The target is a Complex 1 LYR protein domain-containing protein from the saccharomyceta group of fungi. Its binding site is mostly helical, mixing charged and polar side chains with patches of leucine.

Target sequence: MARRLSGLQRDVLSLYKQCMKVTYTKPRATQHHWRNYLREEFHKYLHLPKKQFSTIEHLLRTGNRKLEMFLNPQIKDIH

The binder is a nanobody, which starts as: QVQLVESGGGSVQAGGSLRLSCAASGSTALIQKYGWFRQAPGKEREGVAALNTEDGSTYYADSVKGRFTVSLDNAKNTVYLQMNSLKPEDTALYYCAARLFAYYSKFRPEFVNYWGQGTQVTVSA

This is the structural model for those sequences.
């Protein structure tokens, strides 16, 4: 049986995609720090059961706020 | 850092038309959704129309479907709301909104990243 993505899983992937685009605006020397951080954070979403809608929506809201913060050019690196 | 500036609001008699504009500037390449919300006095802010910038798909609230049309001019980074057959119930402060990722489940104000200052639309009977 083929695996089907839920609307929330598509939203998580969309958020991940947008965050990865932001890494290209960071100094080249730090871009791999950003990508490592983002991979680890979004890996946590992959372990959540699809039916945990309220938890996934909360993570999307906080992730959306983090994306806004990451767009700030004064934030150059992440550890 | 996205700025949204609305224009085109005003007063019109019922049955008339207005076209709202929202000029977007700054880091707009990451915007996945533009939309319009409105807030009447004593009411909560409600979604009116939205447009997905990647596939061009649109959403309309039932109360405006068939009367309002949202569109995007990519060259000018400007979102429009064409409002036809206006009713007194359409009287509200209209806000342009932008979102950094496509949230396919709902177009809700808590997921909006950037807001305009709003433009008033007044429809008299």
């Amino acid at each position: 049986m083929a695996r089907r993505l839920s609307g929330l899983q598509r939203d998580v992937l969309s958020l991940y995609k947008q965050c990865m685009k932001v890494t290209y605006t960071k100094p080249r020397a730090t871009q791999h720090h950003w990508r490592n951080y983002l991979r680890e954070e979004f890996h946590k979403y992959l372990h959540l059961p699809k039916k945990q809608f309220s938890t996934i929506e909360h993570l999307l809201r906080t992730g959306n706020r983090k994306l806004e913060m990451f767009l700030n050019p004064q934030i150059k690196d992440i550890h | 850092q996205v700025q949204l500036v609305e224009s085109g609001g005003g007063s019109v008699q019922a049955g008339g038309s207005l076209r709202l504009s929202c000029a977007a500037s700054g880091s707009t390449a990451l915007i996945q959704k533009y939309g319009w919300f409105r807030q009447a006095p004593g009411k909560e802010r409600e979604g009116v129309a939205a447009l997905n910038t990647e596939d061009g798909s649109t959403y309309y609230a039932d109360s405006v479907k068939g009367r309002f049309t949202v569109s995007l001019d990519n060259a000018k980074n400007t979102v429009y709301l064409q409002m036809n057959s206006l009713k007194p119930e359409d009287t509200a402060l209209y806000y342009c909104a932008a979102r950094l990722f496509a949230y396919y489940s709902k177009f809700r104000p808590e997921f909006v990243n950037y807001w305009g200052q709003g433009t008033q639309v007044t429809v008299s009977a």

Residues are numbered sequentially along each chain, not by an antibody scheme. All structures and binding outcomes here are computed, and none has been tested in the lab. Each round edits the best design so far, called the parent.

## Round 1: A102D

The binder's A102, in the CDR3 loop, hydrogen-bonds to target S14 through the backbone. With aspartate here, predicted binding is essentially unchanged, and the parent stays.

D102 only grazes target D11 and S14. The binder's S105 loses its hydrogen bond to D11 while Y104 gains contact with target G7, so the losses and gains may cancel.

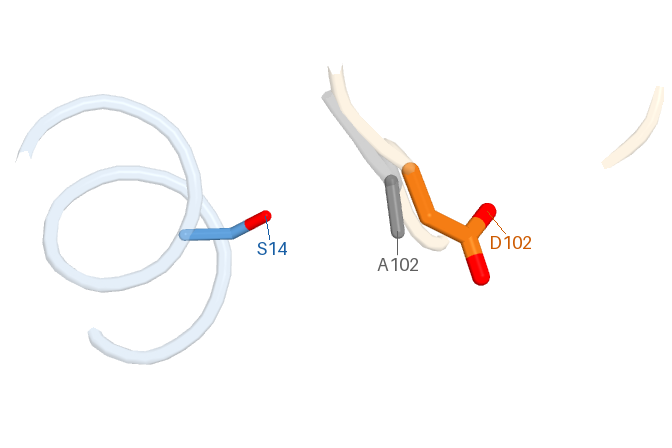
A102D beside target S14, with the old side chain in gray, the new one in orange and the target in blue. Dashes in these pictures mark polar contacts in a single prediction; the discussion ignores those that don't recur across predictions.

## Round 2: F111K

F111, also in CDR3, rests against target L60 and R61 and makes a backbone hydrogen bond to N64. Lysine sharply reduces predicted binding and is dropped.

The variant has no reliable modeled pose. A likely reason is that a flat, nonpolar ring gives way to a positive charge beside a leucine and an arginine.

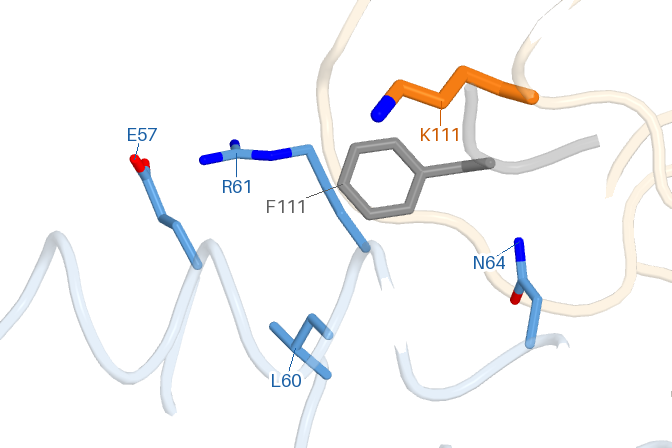
F111K among target E57, L60, R61 and N64.

## Round 3: A102H, Y104W and V112Q

In the parent's CDR3, A102 bonds to target S14, Y104 lies against R10 with a backbone bond to D11, and V112 brushes R65 and E68. Together the edits reduce predicted binding, and none is kept.

The binder's placement becomes uncertain. All three side chains grow, so crowding is plausible, but no single edit can be blamed.

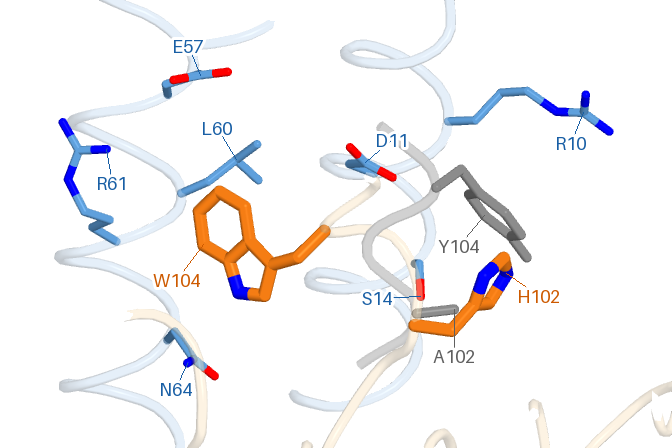
Y104W and A102H overlaid on the parent's pose, near target R10, D11 and S14.

## Round 4: L30Y, Y103M and F111K

L30, in CDR1, touches target K21 and L71 and has a backbone bond to Q18. In CDR3, Y103 meets target D11 and L60, while F111 covers L60 and R61. Predicted binding falls steeply, so the parent stands.

No dependable pose emerges. F111K does similar damage alone, so this says little about the other two edits.

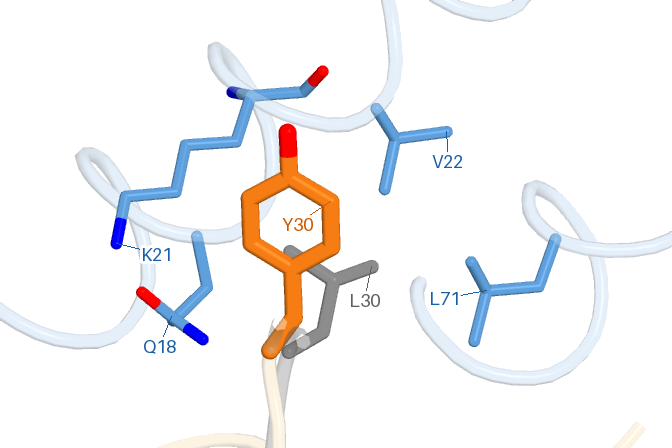
L30Y overlaid on the parent's pose, with target Q18, K21, V22 and L71.

## Round 5: F101P, Y104R and F111R

These edits replace three CDR3 rings: F101 against target S14, L15 and N64, Y104 against R10, and F111 against L60 and R61. Predicted binding is greatly reduced, and the set is discarded.

The modeled complex is too uncertain to read. Both new arginines could be repelled by target arginines, and proline could distort the loop.

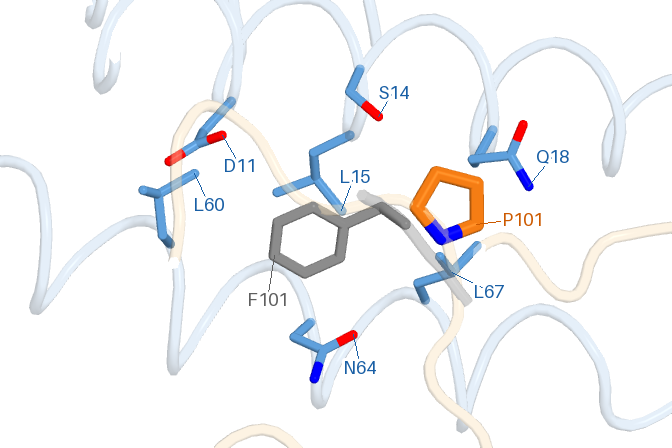
F101P overlaid on the parent's pose, near target S14, L15 and N64.

## Round 6: F101V

The binder's F101, touching target S14, L15 and N64, now changes alone. Valine greatly improves predicted binding, and this design becomes the parent.

V101 keeps S14 and L15 but touches Q18 in place of N64. The binder's Y103 and F111 now pack against N64, and Y103 hydrogen-bonds to it. Hydrogen bonds from A102 to target S14 and from N113 to N64 disappear, as does a salt bridge from E54 to target K17. The smaller side chain probably lets its neighbors settle around N64, outweighing those losses.

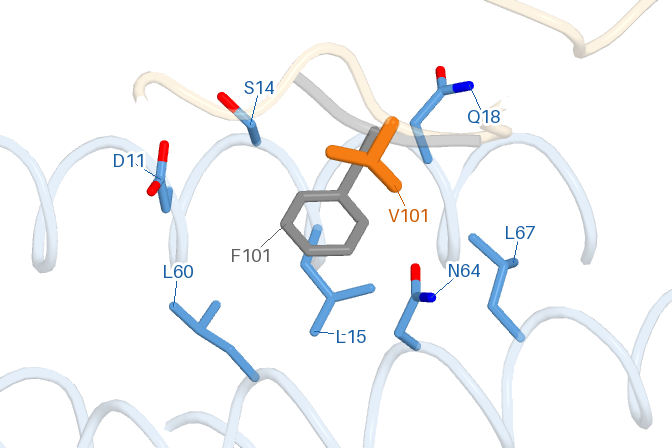
F101V with target S14, L15, Q18 and N64.

## Round 7: E110D

E110, in CDR3, makes a backbone hydrogen bond to target R65. Shortening it to aspartate leaves predicted binding about the same, and the edit is not kept.

D110 trades that bond for packing and a salt bridge with target R61, while the binder's Y114 settles against target E68. The exchange appears roughly even.

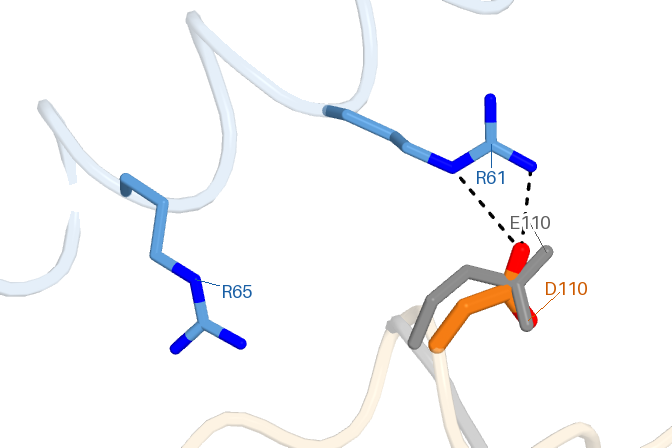
E110D beside target R61 and R65.

## Round 8: Q32S and Y103H

Q32, in CDR1, packs against target Q18 and hydrogen-bonds to it. Y103 touches target D11 and N64, bonding to the latter. The pair reduces predicted binding and is set aside.

S32 retains the Q18 bond but not the packing. H103 bonds to D11 and lets go of N64. Although the binder's E54 regains its salt bridge to K17, the smaller side chains may cover too little of the target.

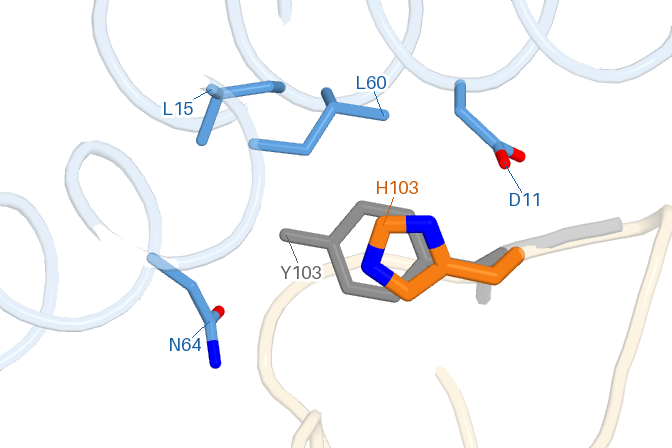
Y103H among target D11, L15, L60 and N64.

## Round 9: E110K, F111Y and N113S

Along this stretch of CDR3, E110 has its backbone bond to target R65, F111 contacts L60, R61 and N64, and N113 hydrogen-bonds to E68. The result is a large reduction in predicted binding, leaving the parent in place.

There is no trustworthy pose to inspect. Lysine near target R61 and R65, an added hydroxyl on the ring and a shorter reach toward E68 could each contribute.

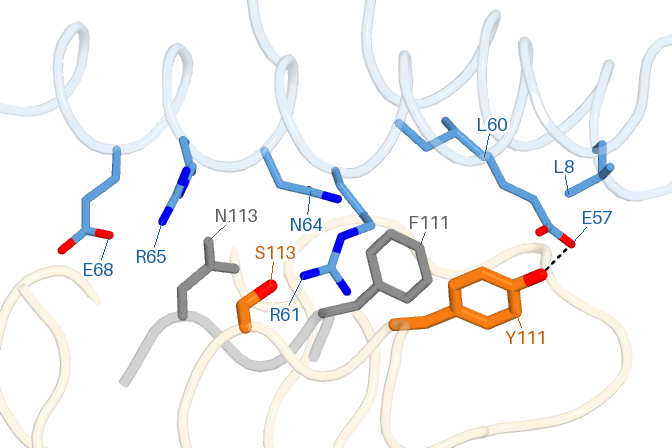
F111Y and N113S near target L60, R61, N64 and E68.

## Round 10: Y114F

Y114, at the end of CDR3, makes only glancing contact with target E68 and L71. Predicted binding holds steady without its hydroxyl, and the parent is retained.

F114 leans more fully on E68, but the hydroxyl seems to matter little here.

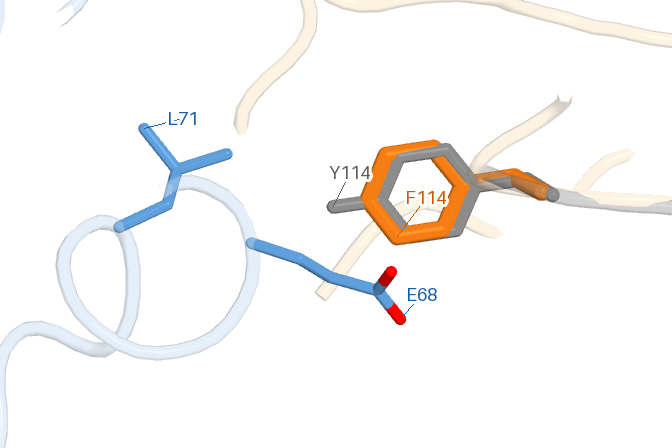
Y114F beside target E68 and L71.

## Round 11: E54G, F111T and Y114P

E54, in CDR2, just reaches target K21, and Y114 skims E68 and L71. F111 sits against target L60, R61 and N64. Predicted binding drops heavily, and the edits are left behind.

The binder cannot be placed with confidence. Losing the F111 ring fits the earlier pattern, though glycine and proline may also disturb the backbone.

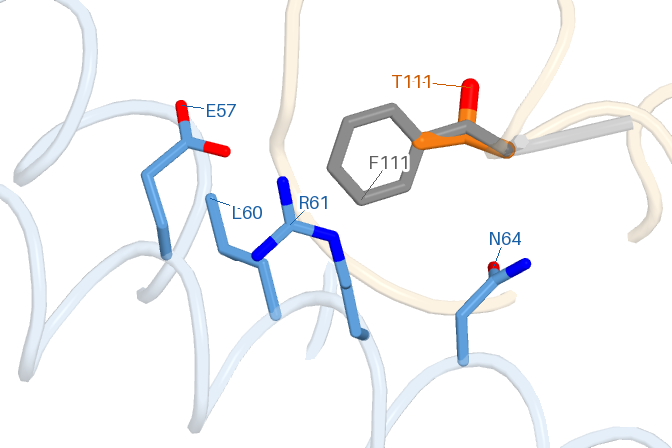
F111T overlaid on the parent's pose, with target E57, L60, R61 and N64.

## Round 12: L30F, Y104E and S105G

The binder's L30 touches target K21 and L71, Y104 lies against G7 and R10, and S105 hardly reaches D11. Predicted binding improves, and all three edits enter the parent.

F30 keeps leucine's contacts and extends to target V22 and T25. E104 forms a salt bridge with R10 and retains the backbone bond to D11, despite sitting near that residue's negative charge. G105 has no lasting contact. Broader packing and the new charge pair are both plausible causes, but this round cannot separate them.

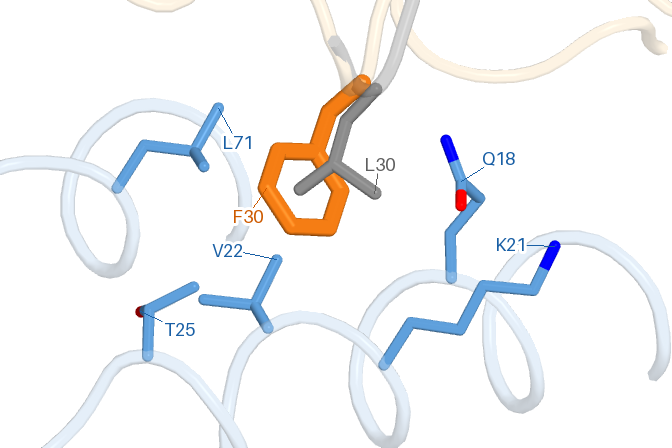
L30F with target Q18, K21, V22, T25 and L71.

## Round 13: Q32Y and R108K

Q32 packs and bonds with target Q18. R108, in CDR3, forms a salt bridge with target E57, close to the like-charged R61. These edits strongly reduce predicted binding and are rejected.

K108 preserves the salt bridge, but Y32 nearly loses touch with Q18. The binder's V101 shifts from target S14 and Q18 toward N64, and Y103 loses its N64 hydrogen bond. Disruption around Q18 is a reasonable suspect, although neither edit is tested alone.

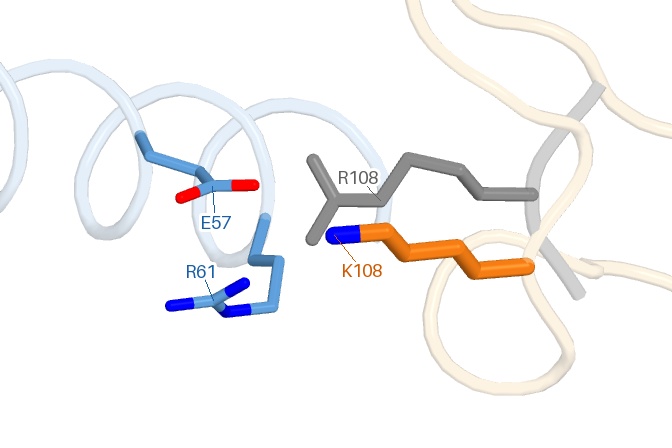
R108K beside target E57 and R61.

## Round 14: R99Q and K106R

Neither R99 nor K106, both in CDR3, has a stable contact with the target. Editing them improves predicted binding, and both edits are carried forward.

Q99 still makes no steady contact. R106, however, lies against target L8 and L60 and forms salt bridges with D11 and E57. Arginine's broad charged tip probably spans these acids better than lysine can, though R99Q may help indirectly.

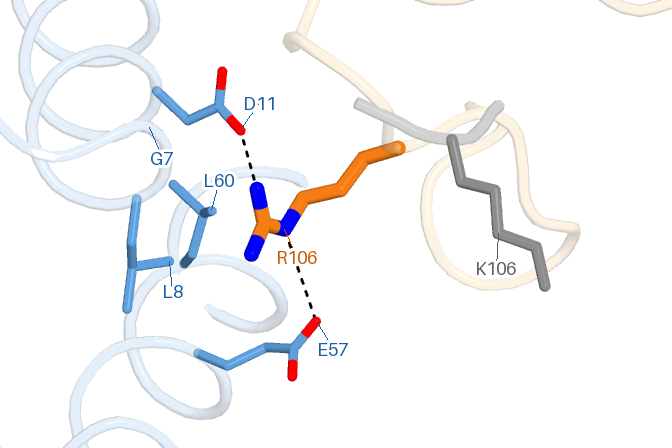
K106R with the previous binder overlaid on the new pose, near target L8, D11, E57 and L60.

## Round 15: V101F

V101 sits against target S14, L15 and Q18, and this edit restores the original phenylalanine. Predicted binding is much reduced, so valine stays.

The ring reaches target D11 and L60 but leaves Q18. The binder's Y103 abandons N64 and bonds to E57, while R106 loses its bridge to D11. Even with a new bond from binder N113 to N64, the bulk seems to cost more than it adds, mirroring round 6.

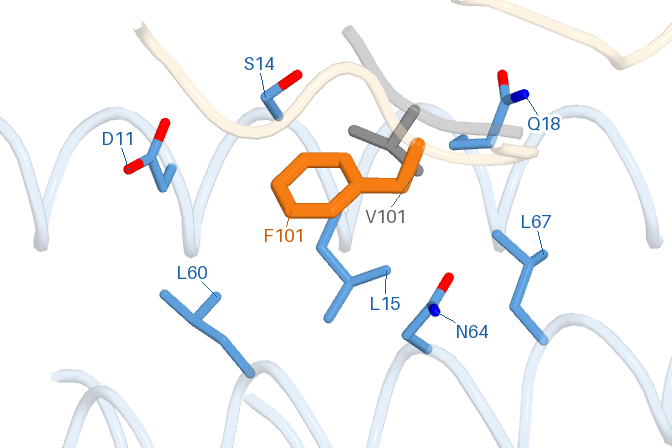
V101F among target D11, S14, L15, Q18 and L60.

## Round 16: V101I and F111Y

V101 contacts target S14, L15 and Q18, and F111 covers L60 and R61. Enlarging each a little reduces predicted binding, and the parent remains.

I101 adds contact with target L67, but Y111 loses L60 and the binder's Q32 loses its hydrogen bond to Q18. Either the extra carbon or the hydroxyl could upset a close fit.

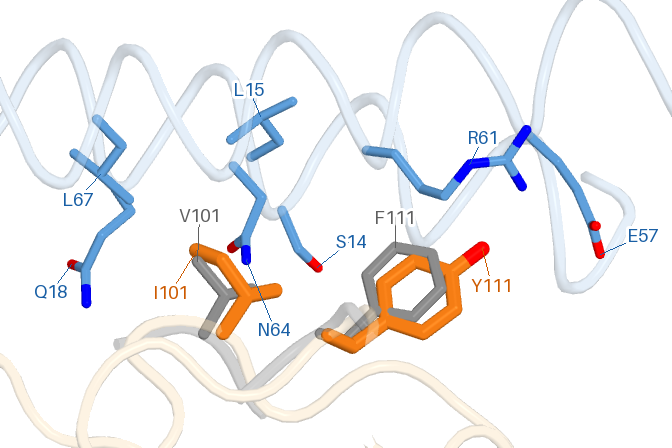
V101I and F111Y near target L15, Q18, R61, N64 and L67.

## The resulting design

The best design comes from round 14 and carries L30F, R99Q, F101V, Y104E, S105G and K106R. Its predicted binding is greatly improved over the start, and its interface is modeled with confidence.

Final sequence: QVQLVESGGGSVQAGGSLRLSCAASGSTAFIQKYGWFRQAPGKEREGVAALNTEDGSTYYADSVKGRFTVSLDNAKNTVYLQMNSLKPEDTALYYCAAQLVAYEGRFRPEFVNYWGQGTQVTVSA

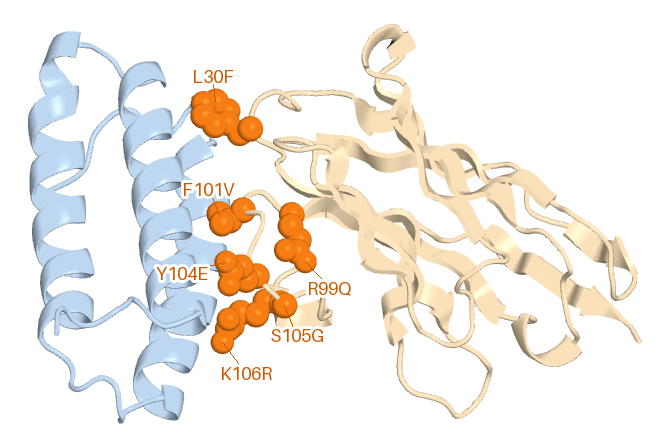
The final complex, with the target in pale blue, the binder in pale orange and side chains that differ from the start as orange spheres.

## What this target wants

The predictions favor an interface carried by CDR3 with support from CDR1. The clearest preferences are a compact valine at binder position 101, against target S14, L15 and Q18, and phenylalanine at 111, over L60 and R61. Around them, the binder's Q32 and Y103 hydrogen-bond to target Q18 and N64 respectively, and the unedited L100 covers target L67, E68 and L71.

Grouped edits also point to an aromatic ring at binder position 30, an acid at 104 facing target R10, and arginine at 106 between D11 and E57. The binder's R108 pairs with E57 too.

The predictions argue against a bulky ring at 101 or a positive charge at 111, and every variant that replaces F111 fares worse. More tentatively, they discourage edits that loosen the contacts around target Q18 and N64, even when those edits add contacts elsewhere.